# Nanobody variants against an MmcQ-like protein

Target, MmcQ-like protein: MKPHEYPAVEALLLDQVGATSDMPFGPEVICYRVCGKIFAILAWQDSPMNLNLKCEPGRAMLLREQFAAIKPGYHMNKKHWNTLTLDGSLPLDFIREEIHHSYERVVAGLKKSERESLKGPRA

Starting nanobody, numbered sequentially along the chain: EVQLVESGGGVVQPGGSLRLSCAASGFTIGRYAMYWYRQAAGIERELIAAILSIGIILYVDSVKGRFTISRDNSENTMYLQMNSLRAEDTGLYYCAREINVLLESGVEEDDFLSWGQGTLVTVSS

This is the structural model for those sequences.
Amino acid sequence: MKPHEYPAVEALLLDQVGATSDMPFGPEVICYRVCGKIFAILAWQDSPMNLNLKCEPGRAMLLREQFAAIKPGYHMNKKHWNTLTLDGSLPLDFIREEIHHSYERVVAGLKKSERESLKGPRA
Amino acid sequence: EVQLVESGGGVVQPGGSLRLSCAASGFTIGRYAMYWYRQAAGIERELIAAILSIGIILYVDSVKGRFTISRDNSENTMYLQMNSLRAEDTGLYYCAREINVLLESGVEEDDFLSWGQGTLVTVSS
């Protein structure tokens, strides 16, 4: 299995509505945010890369049991965060689903005005 | 509107089988991660099985080998086949779907699932 590559993974992360990125901890990791709140952290210089994602605790525990590439969140609250090793064993569309899940968890915790700002200016 | 309706609960003896159904409307079931939770009296709901939108299936250890989650996208229905039932499987069984917070209103902190009303499973001799 080939490790997943930075451009493909970043594209999935930035495809989330309102997603931005920055490097507050130096160049080794990228934080992905929505309305200032982190929904993903990508250690893009690791080989293979590691991706931290927020996850519902029950789902997080089941994923860790089923997939060797999924571990409790490194340097994060382990109840709510997983680290995914992007060694190619996790299909890319599964990684997309987990990114979206993390994004939705974070968006659900935003203030109502912030959530409304993400729905777009249709009227 | 999103609706989830569970059915198939009942009373069964230990070692027996039941098949639960979760009929969905207002959305396409195959596009979402779907879950089965159960709640015994006096206990918080616990996640017992999941089927992700891409078809990956997850179970808690206590039901592995006995319960089978599946879905039929043409019927827009998720199922839970429960075999070798035990007294500790007694409880109210809920199906659930993730809320899309950009399409849903009234979302509370940590309340990101849309629930059915539940179906009761009683395992007793």
């Amino acid at each position: 299995m080939k490790p997943h590559e930075y451009p493909a993974v970043e594209a999935l992360l930035l495809d989330q509505v309102g997603a931005t990125s920055d490097m507050p901890f130096g160049p080794e990791v990228i934080c992905y945010r929505v309305c200032g709140k982190i929904f993903a952290i990508l250690a893009w210089q690791d080989s293979p890369m590691n991706l931290n994602l927020k996850c519902e605790p029950g789902r997080a525990m089941l994923l860790r049991e089923q997939f060797a590439a999924i571990k409790p969140g490194y340097h994060m609250n382990k109840k709510h965060w997983n680290t995914l090793t992007l060694d190619g064993s996790l299909p890319l569309d599964f990684i997309r689903e987990e990114i979206h899940h993390s994004y939705e968890r974070v968006v659900a915790g935003l203030k109502k005005s912030e959530r409304e700002s993400l729905k777009g200016p249709r009227a | 509107e999103v609706q989830l309706v569970e059915s198939g609960g009942g009373v069964v003896q230990p070692g027996g089988s039941l098949r639960l159904s979760c009929a969905a409307s207002g959305f396409t079931i195959g596009r979402y991660a779907m879950y089965w939770y159960r709640q015994a009296a006096g206990i918080e709901r616990e996640l017992i099985a999941a089927i992700l939108s891409i078809g990956i299936i997850l179970y808690v250890d206590s039901v592995k080998g006995r319960f089978t989650i599946s879905r039929d996208n043409s019927e827009n229905t998720m199922y839970l086949q429960m075999n070798s039932l035990r007294a500790e499987d007694t409880g109210l069984y809920y199906c659930a779907r993730e809320i899309n917070v950009l399409l849903e209103s009234g979302v509370e902190e940590d309340d990101f699932l849309s629930w059915g009303q539940g179906t009761l499973v009683t395992v007793s001799s």

All structures and outcomes here are model predictions, untested by experiment.

## Design 1: I54K

I54K, in CDR2, ranks worse than the starting nanobody, which remains the baseline. Isoleucine rests against target D93 and F94 while its backbone hydrogen-bonds to target E97. Lysine keeps the bond but gives up the packing, a loss that apparently outweighs a new contact between binder E109 and target G109.

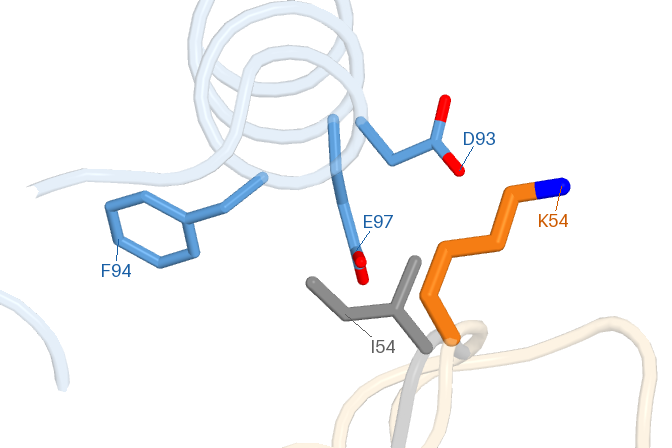
I54K beside target D93, F94 and E97, with the old side chain gray, the new one orange and target residues blue. The close-ups each come from a single predicted structure, whose polar contacts are dashed; the text goes by what most predictions agree on, which may be fewer bonds.

## Design 2: L52V

The CDR2 replacement L52V is predicted to weaken binding greatly. Leucine lies against the ring of target F94. Valine, shorter and branched nearer the backbone, may not reach it, but the model cannot place the new residue reliably, so this explanation is tentative.

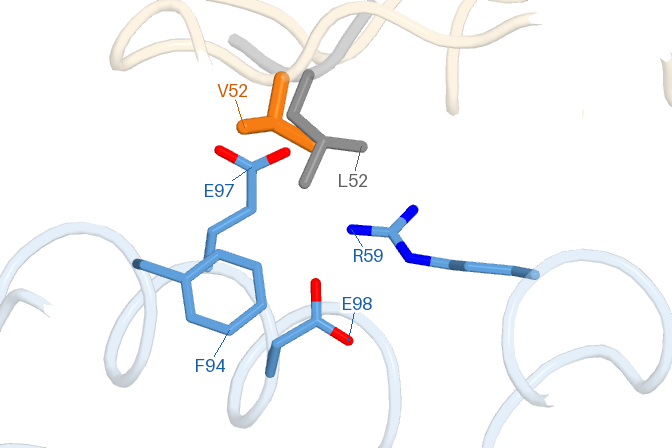
L52V with target R59, F94, E97 and E98.

## Design 3: D110G

D110G, in CDR3, is predicted to strengthen binding and becomes the baseline. Aspartate only grazes target R105, whereas glycine makes a main-chain hydrogen bond to the backbone of target A108. Binder E98 also gains a salt bridge to target R105, and binder L102 meets target V107. Glycine's flexibility probably lets the loop settle against this helix.

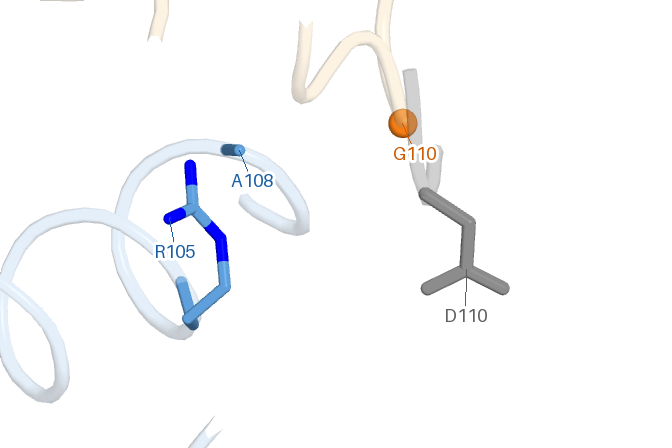
D110G near target R105 and A108.

## Design 4: V101T

V101T, also in CDR3, ranks about level with the baseline and is not kept. Valine touches target V107, A108 and R115, with a backbone hydrogen bond to target E104. The similarly shaped threonine adds a side-chain hydrogen bond to that glutamate but loses the A108 contact, and the changes seem to cancel.

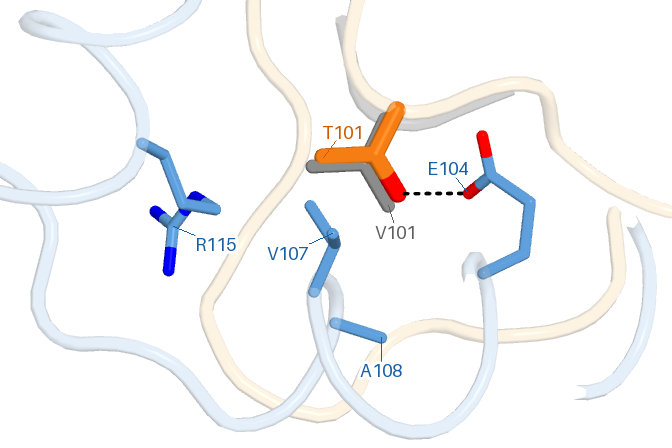
V101T among target E104, V107, A108 and R115.

## Design 5: L102T

With L102T in CDR3, the nanobody is predicted to bind worse. Leucine occupies a largely hydrophobic patch formed by target V17, Y103, V107, L118 and K119. Threonine reaches only Y103 and L118, and is probably too small and polar to cover this surface.

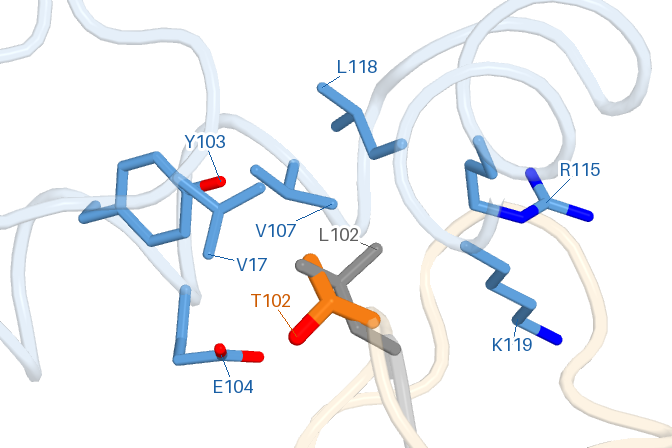
L102T with surrounding target residues, including V17, Y103, V107 and L118.

## Design 6: I54D

I54D ranks far worse than the baseline. The CDR2 backbone still bonds to target E97, but the packing against target D93 and F94 disappears, and the new carboxylate sits near that of E97, where repulsion is likely. Over in CDR3, binder L102 also loses touch with target V107.

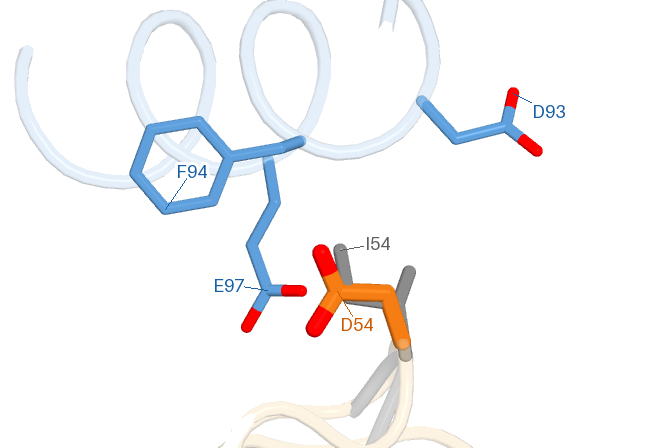
I54D beside target D93, F94 and E97.

## Design 7: I54S

I54S is predicted to be helpful and joins D110G in the baseline. Serine preserves isoleucine's contacts with target D93 and F94 and the backbone bond to target E97, while its hydroxyl adds a hydrogen bond to that glutamate. Binder L52 also picks up target R59. A small, neutral donor seems well matched to this acidic spot.

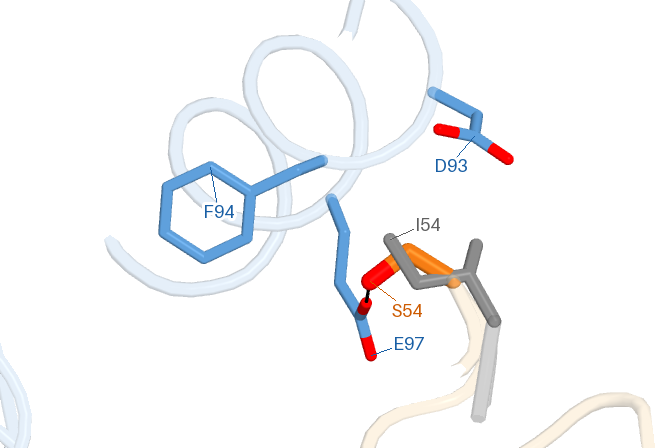
I54S beside target D93, F94 and E97.

## Design 8: F112K

The CDR3 replacement F112K is predicted to be harmless but brings no gain, so phenylalanine stays. Its ring lies against target R105 and A108. Lysine loses A108, stays alongside R105 and forms a salt bridge with target E56. That attraction may be offset by putting a positive charge next to the arginine.

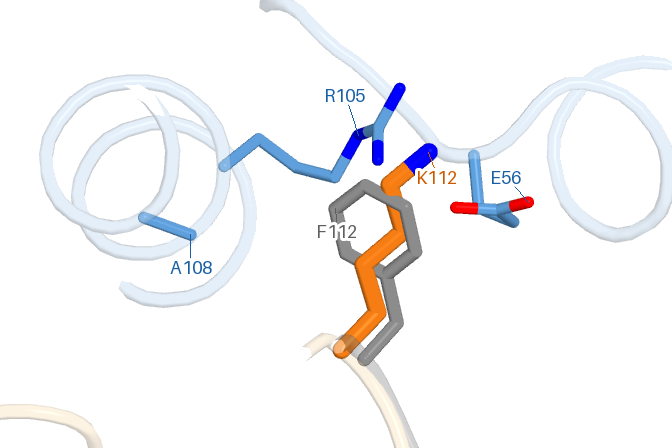
F112K with target E56, R105 and A108.

## Design 9: S53A

S53A, in CDR2, leaves the ranking essentially unchanged and is not carried forward. Alanine loses serine's side-chain hydrogen bond to target E97 but retains the backbone one, and binder F112 gains contact with target E56. The hydroxyl looks dispensable, perhaps because binder S54 also engages E97.

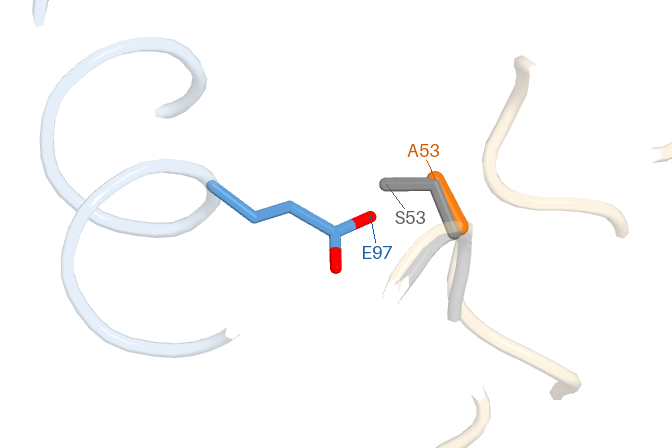
S53A next to target E97.

## Design 10: S54N

S54N makes the nanobody much less likely to bind, by the model. Asparagine keeps only the backbone bond to target E97, losing serine's side-chain bond and its contacts with target D93 and F94. Lysine and aspartate lose the same packing, which suggests that fit matters more than polarity alone at this CDR2 position.

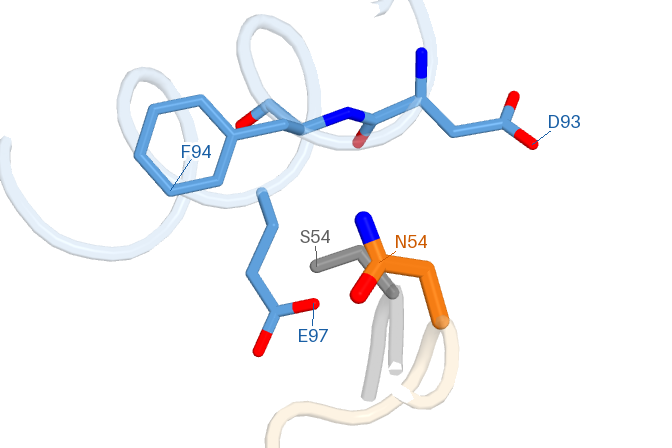
S54N beside target D93, F94 and E97.

## Design 11: L52H

L52H is predicted to be very harmful. In the baseline, this CDR2 leucine touches target R59 and F94. Histidine's placement is too uncertain to read contacts from, but together with the valine result, the outcome suggests a need for leucine's particular shape and nonpolar character.

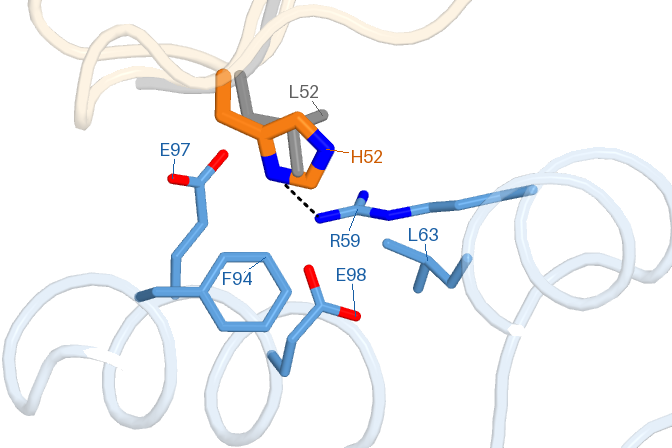
L52H amid target R59, L63, F94, E97 and E98.

## Design 12: D111E

D111E, in CDR3, ranks better and enters the baseline. Aspartate brushes target R105 and A108, while glutamate, with the same charge on a longer side chain, only skims A108. These marginal contacts do not explain the improvement.

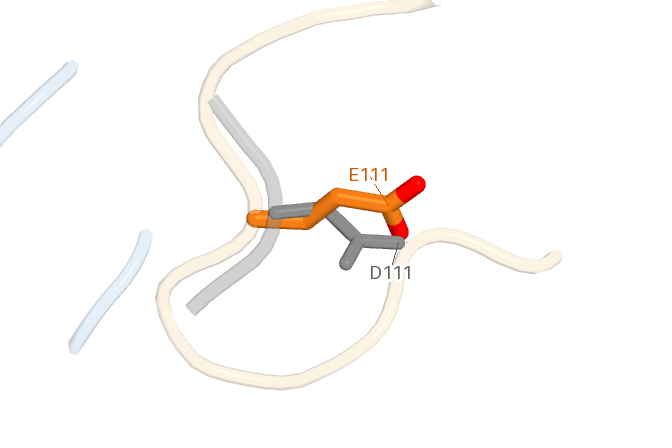
D111E, with no target residue near enough to be drawn.

## Design 13: V101A

V101A is predicted to weaken binding. The CDR3 backbone keeps its hydrogen bond to target E104 and adds one to target K119, but valine's packing against target V107 and A108 is gone. Neighboring binder L102 loses V107 as well. Since threonine is tolerated here, a methyl group probably offers too little bulk.

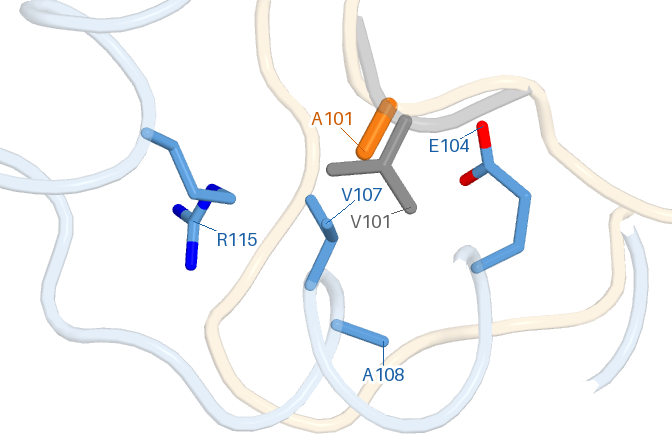
V101A among target E104, V107, A108 and R115.

## Design 14: L102W

The L102W design is predicted to bind far worse than the baseline. Tryptophan retains leucine's contacts with target V17, Y103, L118 and K119 but misses V107, and binder V101 comes away from target A108. The large, rigid ring may disturb how CDR3 sits, although these modest losses only partly account for so large a drop.

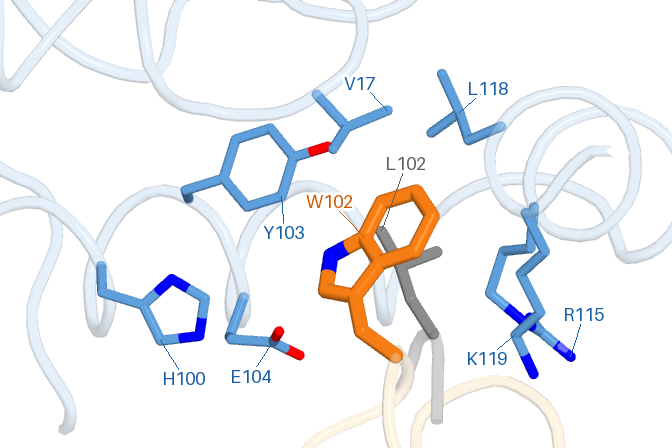
L102W with nearby target residues, including V17, Y103, L118 and K119.

## Design 15: E104D

E104D, in the binder's CDR3, is predicted to be neutral, and the baseline stands. The glutamate residue makes a backbone hydrogen bond to target K119, whereas aspartate has no persistent contact with the target. That bond apparently contributes little.

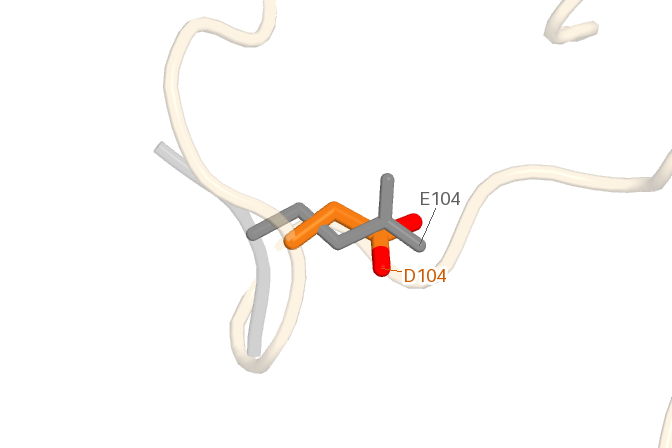
Binder E104D, with no target residue near enough to be drawn.

## The best design and what the target wants

The best of the series is design 12, which carries I54S/D110G/D111E and ranks far better than the start, with a confidently modelled interface.

Final nanobody: EVQLVESGGGVVQPGGSLRLSCAASGFTIGRYAMYWYRQAAGIERELIAAILSSGIILYVDSVKGRFTISRDNSENTMYLQMNSLRAEDTGLYYCAREINVLLESGVEEGEFLSWGQGTLVTVSS

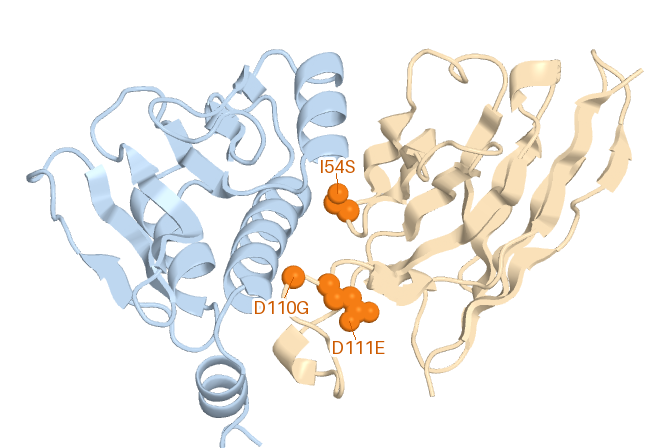
The final complex, with the target pale blue, the binder pale orange and side chains that differ from the start as orange spheres.

In CDR2, the predictions favor leucine at 52, against target R59 and F94, and serine at 54, which fits against target D93 and F94 while hydrogen-bonding to E97. Position 53 accepts serine or alanine, both of which keep the backbone bond to that glutamate.

In CDR3, they favor a compact, branched valine or threonine at 101, leucine at 102 for the hydrophobic patch around target V107 and L118, and glycine at 110 for a backbone bond to target A108. Glutamate is preferred at 111 for unclear reasons, while binder positions 104 and 112 tolerate the replacements tried.

The rest of the modelled interface is never varied, so its preferences are untested. Binder L47, I56, L58 and V60 supply nonpolar contacts around target L62, L63 and F67, the backbone of binder I57 bonds to target Q66, and binder Y35 and E98 engage target R59.

The predictions argue against valine or histidine at 52, against lysine, asparagine or aspartate at 54, against trimming 101 to alanine, and against either a small polar residue or a bulky aromatic one at 102.